# Antibody Fv substitutions against a phage gp6-like head-tail connector protein

The target was a phage gp6-like head-tail connector protein from Acidobacteriota.

Target sequence: MGTVEMTIDDFYSPLDARSELMLDVTCRTLEEDPELKLCEGLRLIEATRTAISRIAPESLDLFESDMLPRMRSILMERFGLSELPSGPVN

Starting Fv, numbered sequentially along each chain: VH: EVQLVESGGGLVQPGGSLRLSCAASGFTLSRYGMHWVRQAPGKGLEWVAYISSSGGYTSYADSVKGRFTISADTSKNTAYLQMNSLRAEDTAVYYCARSRGYSSYLLLYWGQGTLVTVSS VL: DIQMTQSPSSLSASVGDRVTITCRASQSIENFLAWYQQKPGKAPKLLIYSASSLQSGVPSRFSGSRSGTDFTLTISSLQPEDFATYYCQQDLSKPLTFGQGTKVEIK

In silico complex, binder last:
């Protein structure tokens, strides 16, 4: 049985390795999970922000500037939206 | 070592069809999205198409929507671009490229390209 | 779609010159901008990502900066191997879009 393979890009990132891996898996889920609903995608983005704030709080500013716009862009493209809901998540 | 090798280019008449291949090595196609980017002779770069690693999501430039289809065969570790209803303006060198990963659309690895000429 | 307007379309320079290339996005793209170098007959090579981050193995004479939707690639002291065509690209959303390119030629 082979090991579970998690591939991280060759580029150096200013985020630590745990955060990069979590963000890569999150983005893959947002783009590719065939069962994902919009509300689940929005909750996943918020859960990711919460996890970063706990595990690597020094990286939260970078997450909000460099990753959050990409995650939102993925959801908007996937669901054909021009903007995402910004109100309370049900 | 990551490598991408395009093939299938050639001369084709307007209205014709051509299928390009992008053979990947050094990584598993099932783990990465793939892109096609083209460059008309003496001109700039134009993004053409993207396929997600599962094949469940595809995206196309407006200039090729309805005429081109991107696909992948993970058993052959090869991506494809089916080009139908070809026009003179589709004449270009076609590159395949792999993004960094899902957190990034950066085109880190590129093939050397294959020339498609659409002419009477 | 996000339009990328790059200038100049070409420039002539001598070895040792400071070279500046600019790129403007038609809407906010945050720092989601990359710079590529392309030599004749070759595929593009990534130089800068996230507007200002230097790709591994790229010489430190290359740098990138951002002011709002205006982005700049600077080569501080041009070397013989830097004569090439340079492209900016937004990588925030698909369709990915490139600038028209800037050819840097020997004066």
């Amino acid at each position: 049985m082979g090991t579970v393979e998690m591939t991280i890009d060759d580029f150096y990132s200013p985020l630590d390795a745990r955060s990069e891996l979590m963000l890569d898996v999150t983005c893959r889920t947002l783009e590719e999970d065939p069962e994902l609903k919009l509300c689940e995608g929005l909750r996943l983005i918020e859960a990711t922000r919460t996890a970063i704030s706990r595990i690597a709080p020094e990286s939260l500013d970078l997450f909000e500037s460099d990753m959050l716009p990409r995650m939102r862009s993925i959801l908007m493209e996937r669901f054909g939206l021009s903007e995402l809901p910004s109100g309370p998540v049900n | 070592e990551v490598q991408l090798v395009e093939s299938g280019g050639g001369l084709v008449q307007p209205g014709g069809s051509l299928r390009l291949s992008c053979a990947a090595s050094g990584f598993t196609l099932s783990r990465y999205g793939m892109h096609w980017v083209r460059q008309a002779p003496g001109k700039g770069l134009e993004w053409v198409a993207y396929i997600s690693s599962s094949g469940g999501y595809t995206s196309y430039a407006d200039s090729v929507k309805g005429r081109f289809t991107i696909s992948a065969d993970t058993s052959k570790n090869t991506a494809y671009l089916q080009m139908n209803s070809l026009r003179a303006e589709d004449t270009a060198v076609y590159y395949c490229a792999r993004s960094r990963g899902y957190s990034s659309y950066l085109l880190l690895y590129w093939g050397q390209g294959t020339l498609v000429t659409v002419s009477s | 779609d996000i339009q990328m307007t790059q200038s100049p379309s070409s420039l002539s320079a001598s070895v040792g010159d400071r070279v500046t290339i600019t790129c403007r996005a038609s809407q906010s793209i945050e720092n989601f901008l990359a710079w590529y170098q392309q030599k004749p007959g070759k595929a593009p090579k990534l130089l800068i990502y996230s507007a200002s981050s230097l790709q591994s193995g790229v010489p430190s004479r290359f740098s990138g900066s951002r002011s709002g939707t205006d982005f700049t690639l600077t080569i501080s002291s041009l070397q013989p191997e830097d004569f090439a065509t340079y492209y900016c690209q937004q990588d925030l959303s698909k369709p990915l879009t490139f600038g028209q390119g800037t050819k840097v030629e020997i004066k």

All structures and outcomes here came from computational prediction, and no affinity was measured.

## CDR-H3 and the VL loops

VH Y102Q/L108T was predicted to impair binding relative to the starting design, the initial baseline. VH Y102 had lain against target C27, R28, E31 and E32 and hydrogen-bonded to D24 and E32, while VH L108 covered target D10 and F11. The mutant could not be placed reliably, possibly because both substitutions removed nonpolar surface.

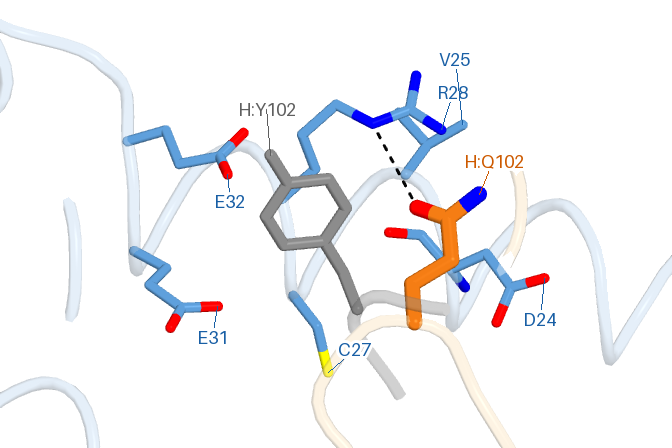
VH Y102Q beside target D24, C27, R28, E31 and E32, with the old side chain gray, the new one orange and target residues blue. Each close-up shows one of several predicted models, with close polar atoms joined by dashes; a bond that most other predictions lack is treated as absent in the text.

With VH S103A and VL N31D, predicted affinity fell and the pose became uncertain. VH S103 had contacted target D24 and M67 and made backbone hydrogen bonds to D24 and R70. VL N31 only grazed target D66, but an aspartate there may have introduced repulsion.

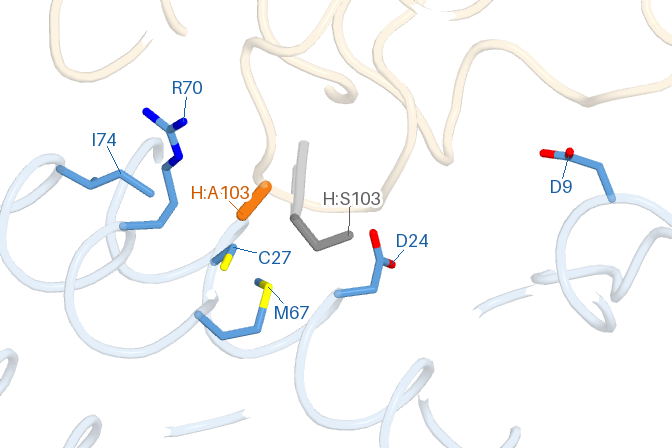
VH S103A near target D24, M67 and R70.

Combining VH Y102L with VL L92V was expected to hurt. Leucine lacked the ring and hydroxyl that tyrosine had presented to the target's C27–E32 stretch, and valine shortened a side chain resting on target P69. No dependable model of the complex emerged.

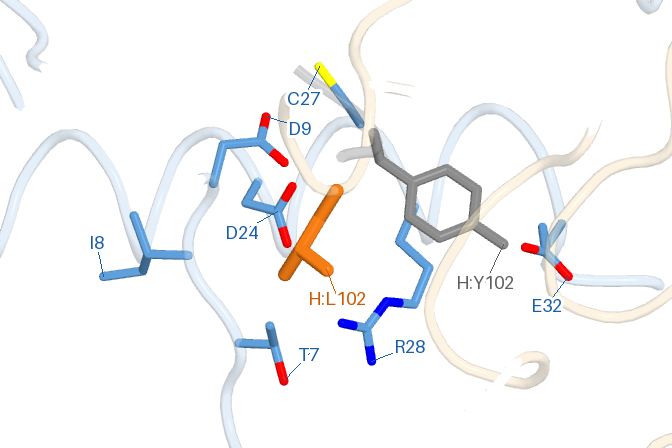
VH Y102L overlaid on the baseline pose, near target D24, C27, R28 and E32.

## CDR-L3 and the target helix around R70

VL L92V alone also lowered predicted affinity and left the pose unresolved. The shorter, β-branched valine probably reached target P69 less well. The preceding loss therefore could not be pinned on VH Y102L.

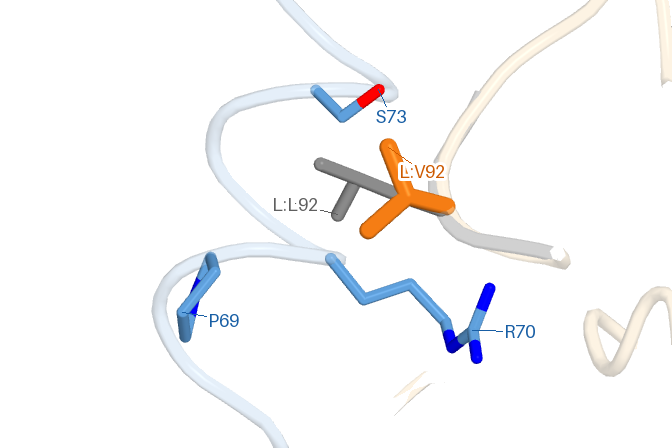
VL L92V overlaid on the baseline pose, beside target P69, R70 and S73.

VH Y109H with VL D91Y was predicted to impair binding. VH Y109 had hydrogen-bonded to target D10, and VL D91 had held target R70 through a salt bridge and a backbone hydrogen bond. Tyrosine could not supply that charge pairing, but without a trustworthy pose or single mutants, the cause remained open.

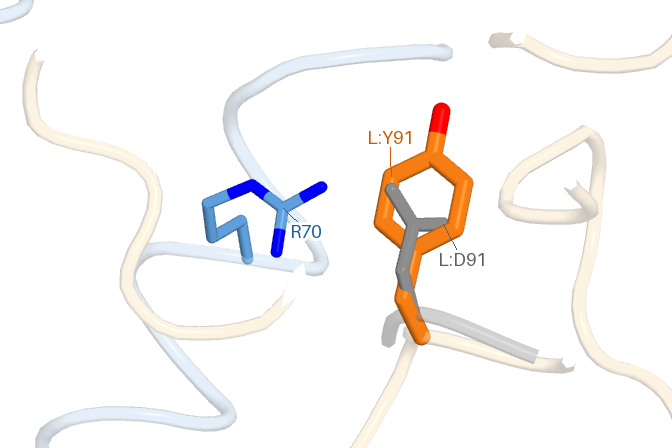
VL D91Y overlaid on the baseline pose, beside target R70.

Predicted affinity fell with VL K94L, which yielded no reliable pose. The lysine had formed a salt bridge and a backbone hydrogen bond with target E77. A nonpolar replacement presumably left that carboxylate without its counter-charge.

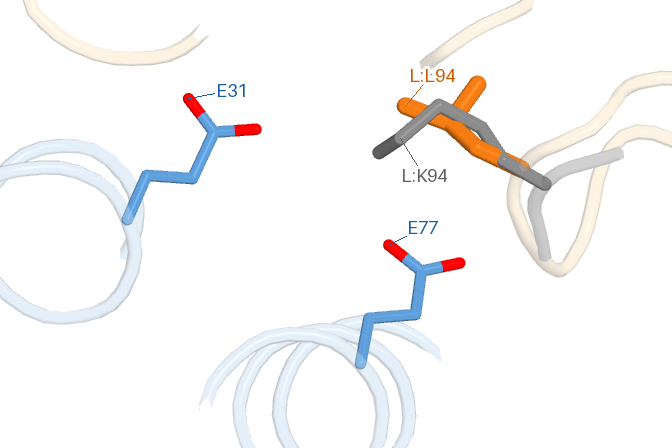
VL K94L near target E31 and E77.

VH Y109G with VL K94Y was likewise expected to hurt, and its placement was uncertain. It removed both the VH side chain bonded to target D10 and the VL charge paired with target E77. The result was consistent with a preference for a cation at VL 94.

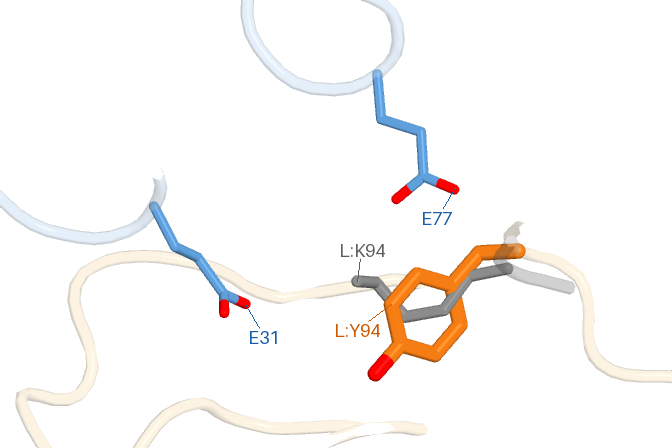
VL K94Y overlaid on the baseline pose, near target E31 and E77.

## CDR-H2 and the CDR3 loops

VH Y57R/G101R was predicted to improve binding and became the baseline. VH R57 kept the tyrosine's contact with target E31 and added a hydrogen bond to its backbone, despite approaching the like-charged target R78. Whereas glycine had merely brushed target D24, VH R101 formed a salt bridge with it and reached M6 and D10. The added positive charge plausibly suited this acidic surface, although the pose also shifted and neither substitution was tested alone.

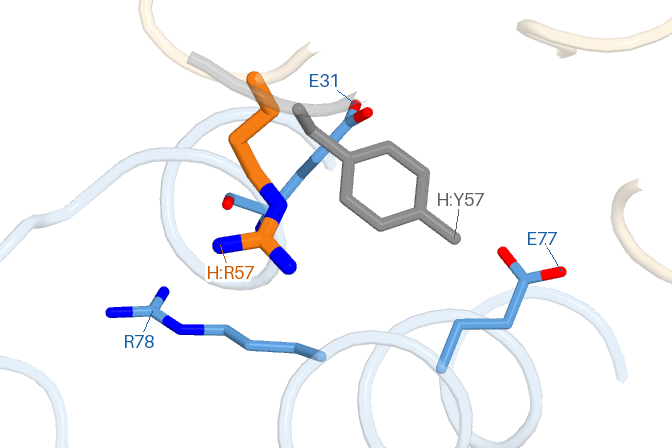
VH Y57R among target E31, E77 and R78.

VH S53H with VL D91P caused a large fall in predicted affinity, with no credible pose. VH S53 had hydrogen-bonded to target E32 through both side chain and backbone, and VL D91 now engaged target R70 only through its backbone. Histidine may have crowded the first site, and proline may have distorted the loop at the second.

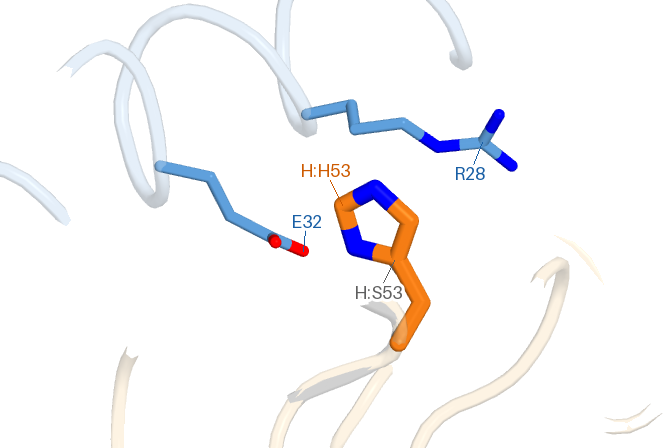
VH S53H overlaid on the baseline pose, near target R28 and E32.

Predicted affinity rose with VH S103G and VL S93T, and both were carried forward. VH S103 had by then only a marginal contact with target Y12, whereas glycine made a backbone hydrogen bond to target R70, perhaps aided by its flexibility. VL S93 had rested against target E77, and threonine hydrogen-bonded to both S73 and E77. Either substitution could have supplied the gain.

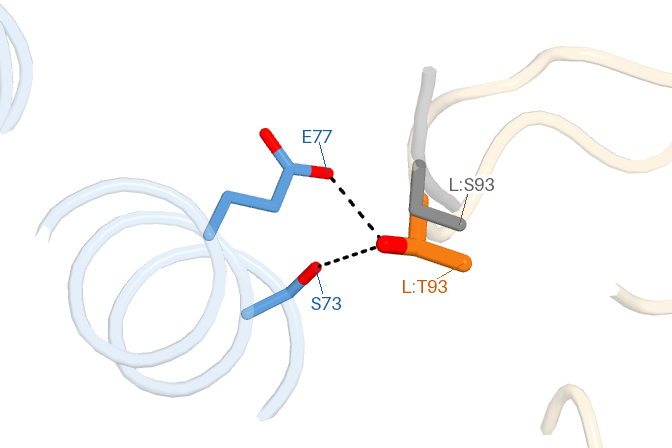
VL S93T beside target S73 and E77.

## CDR-H1 and other contacts with the acidic surface

VH Y32N/Y102E was predicted to impair binding severely, and the complex could not be modelled with confidence. VH Y32 had hydrogen-bonded to target D10, and VH Y102 to target E31 and E32. Placing a glutamate among those carboxylates probably caused repulsion.

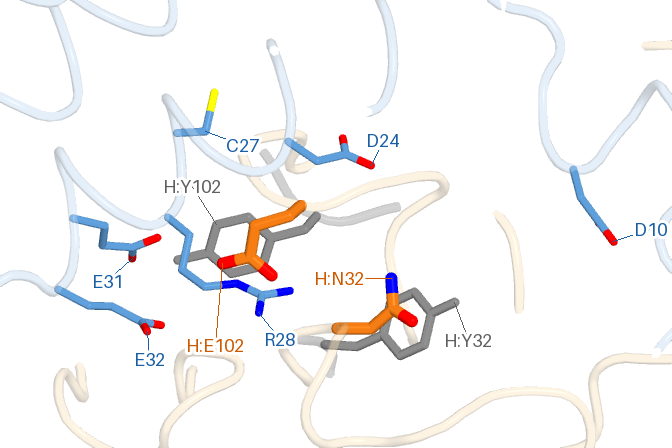
VH Y32N/Y102E near target D10, D24, R28, E31 and E32.

VH Y32F left predicted affinity essentially unchanged, so the baseline stayed. Without the hydroxyl, the residue lost its hydrogen bond to target D10 and made no persistent target contact. That bond apparently contributed little in this background.

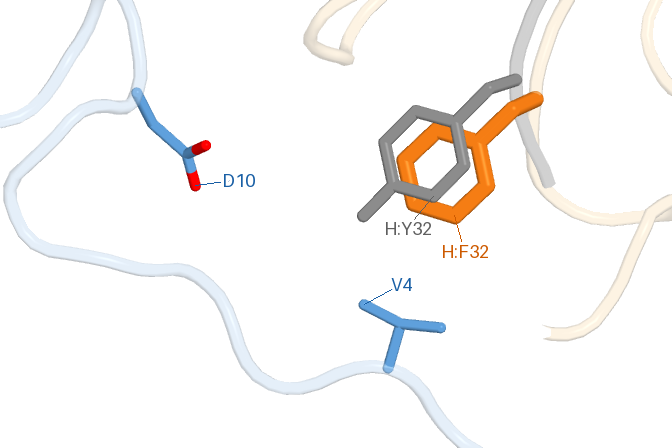
VH Y32F near target V4 and D10.

VH R57G with VL L92M was expected to hurt. Glycine gave up the arginine's contacts with target E31 and R78. Methionine kept the leucine's backbone hydrogen bond to target S73 but lost its contacts with P69 and R70. The pose shifted as well, and the losses at either site could have been responsible.

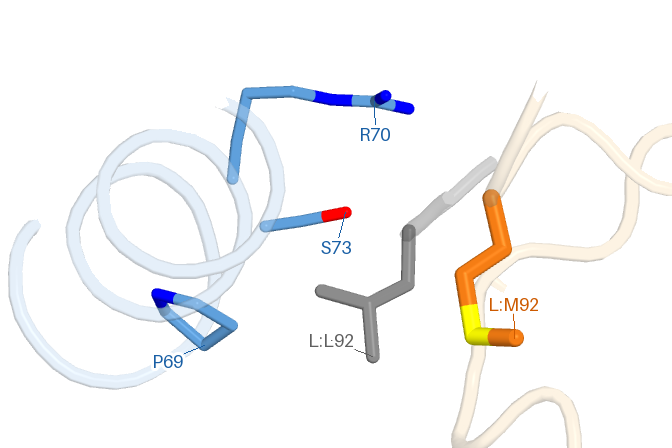
VL L92M beside target P69, R70 and S73.

Pairing VH Y32F with the framework substitution VL Y49R made no clear difference to predicted binding, and neither was kept. VL Y49 had scarcely reached target Y12, whereas arginine formed a salt bridge with target D9. The VH 32 hydrogen bond to target D10 was again lost, as was one from VH R100 to the target F11 backbone, perhaps offsetting the new charge pair.

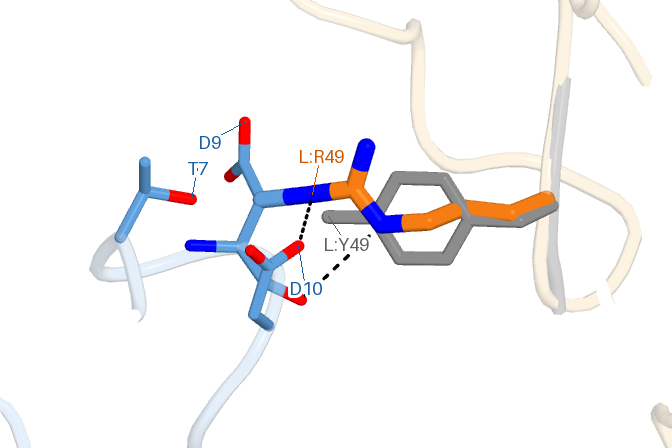
VL Y49R near target T7, D9 and D10, with the baseline binder overlaid on the mutant's pose.

Predicted affinity held level with VH Y102N/L108F, which was not adopted. Asparagine gave up the tyrosine's contacts with target C27, E31 and E32, but lay against D24 and R28 and made a backbone hydrogen bond to D24. VH L108 had only skimmed target D9, and phenylalanine found no lasting partner. A ring at VH 102 thus appeared dispensable in this background.

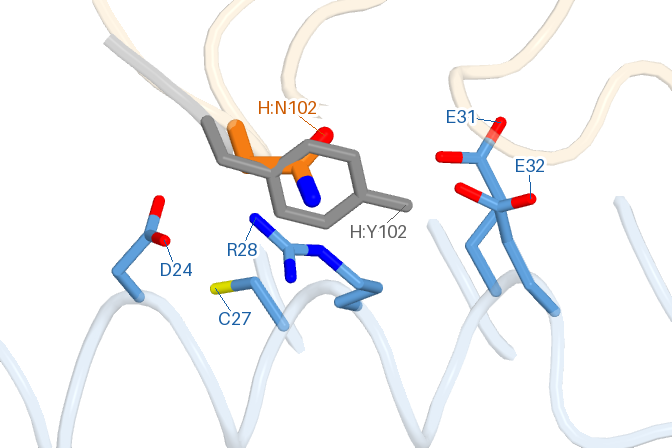
VH Y102N near target D24, C27, R28, E31 and E32.

## CDR-H3 and CDR-L1

VH L106K produced a large rise in predicted affinity and became the baseline. Leucine had lain against target Y12, whereas lysine hydrogen-bonded to the backbone of target D9. VH Y32 and VH R98 also gained hydrogen bonds to target T7, and VH R31 moved away from the like-charged target R28. Lysine probably suited the acidic D9–D10 region and helped neighbouring residues settle, although it formed no salt bridge itself.

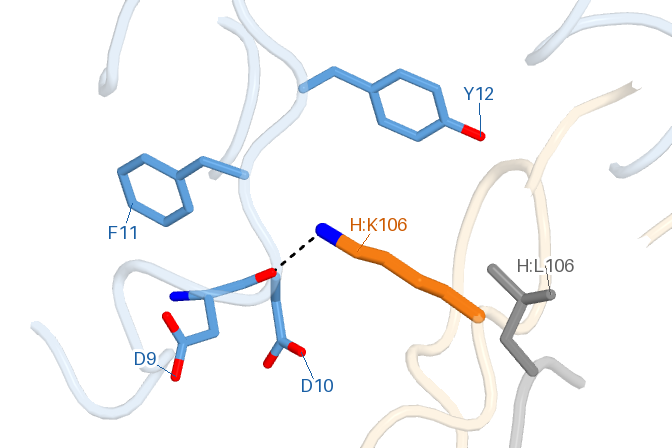
VH L106K beside target D9, D10, F11 and Y12.

VL F32Y was predicted to impair binding sharply. Tyrosine retained the phenylalanine's contacts with target D66, P69 and R70 and added hydrogen bonds to the D66 and R70 backbone, so local contacts did not explain the decline. Elsewhere, VH R31 lost its salt bridge with target D24 and its contact with E5, suggesting a wider rearrangement.

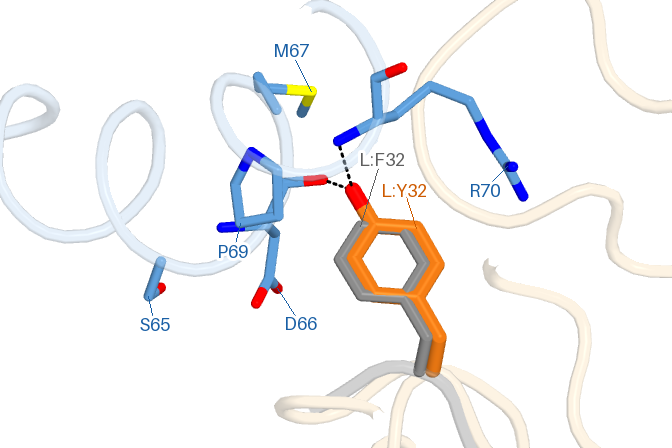
VL F32Y beside target D66, P69 and R70.

## The whole interface

The best design carried VH Y57R/G101R/S103G/L106K and VL S93T. Its interface was modelled with confidence, and its predicted binding was far better than that of the starting design.

Final Fv: VH: EVQLVESGGGLVQPGGSLRLSCAASGFTLSRYGMHWVRQAPGKGLEWVAYISSSGGRTSYADSVKGRFTISADTSKNTAYLQMNSLRAEDTAVYYCARSRRYGSYKLLYWGQGTLVTVSS VL: DIQMTQSPSSLSASVGDRVTITCRASQSIENFLAWYQQKPGKAPKLLIYSASSLQSGVPSRFSGSRSGTDFTLTISSLQPEDFATYYCQQDLTKPLTFGQGTKVEIK

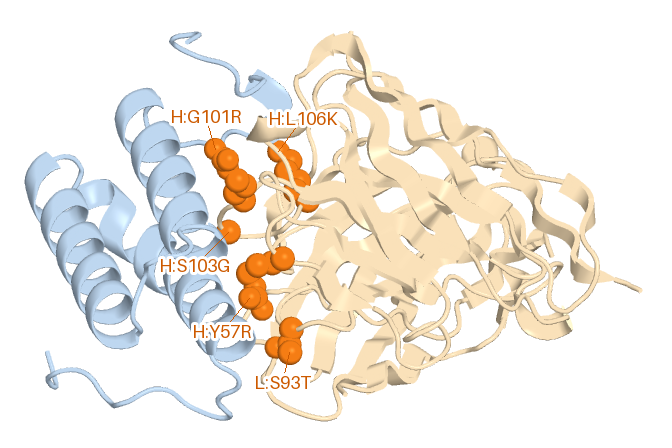
The final complex, with the target pale blue, the Fv pale orange and side chains that differ from the start shown as orange spheres.

The predictions favored basic and hydrogen-bonding side chains facing the target's acidic patches. VH K106, the only substitution shown to help alone, met target D9. VH R98 paired with target D10, VH R31 and R101 with D24, and VL K94 with E77. VH Y50 and R57 covered target E31, while the small serines at VH 52–54 hydrogen-bonded to E32. VH Y102 ended among target M6, Y12, E20, L23, D24, C27 and M67, although asparagine had been tolerated in an earlier pose.

Around target P69 and R70, the predictions favored nonpolar contact from phenylalanine at VL 32 and leucine at VL 92, with backbone hydrogen bonds to R70 from VH G103 and VL D91. They argued most directly against adding a hydroxyl at VL 32, shortening VL 92 to valine and replacing the VL 94 lysine with leucine. Paired substitutions also cautioned against glutamate at VH 102, histidine at VH 53, glycine at VH 57 and tyrosine or proline at VL 91. An extra hydrogen bond or salt bridge did not by itself ensure higher predicted affinity.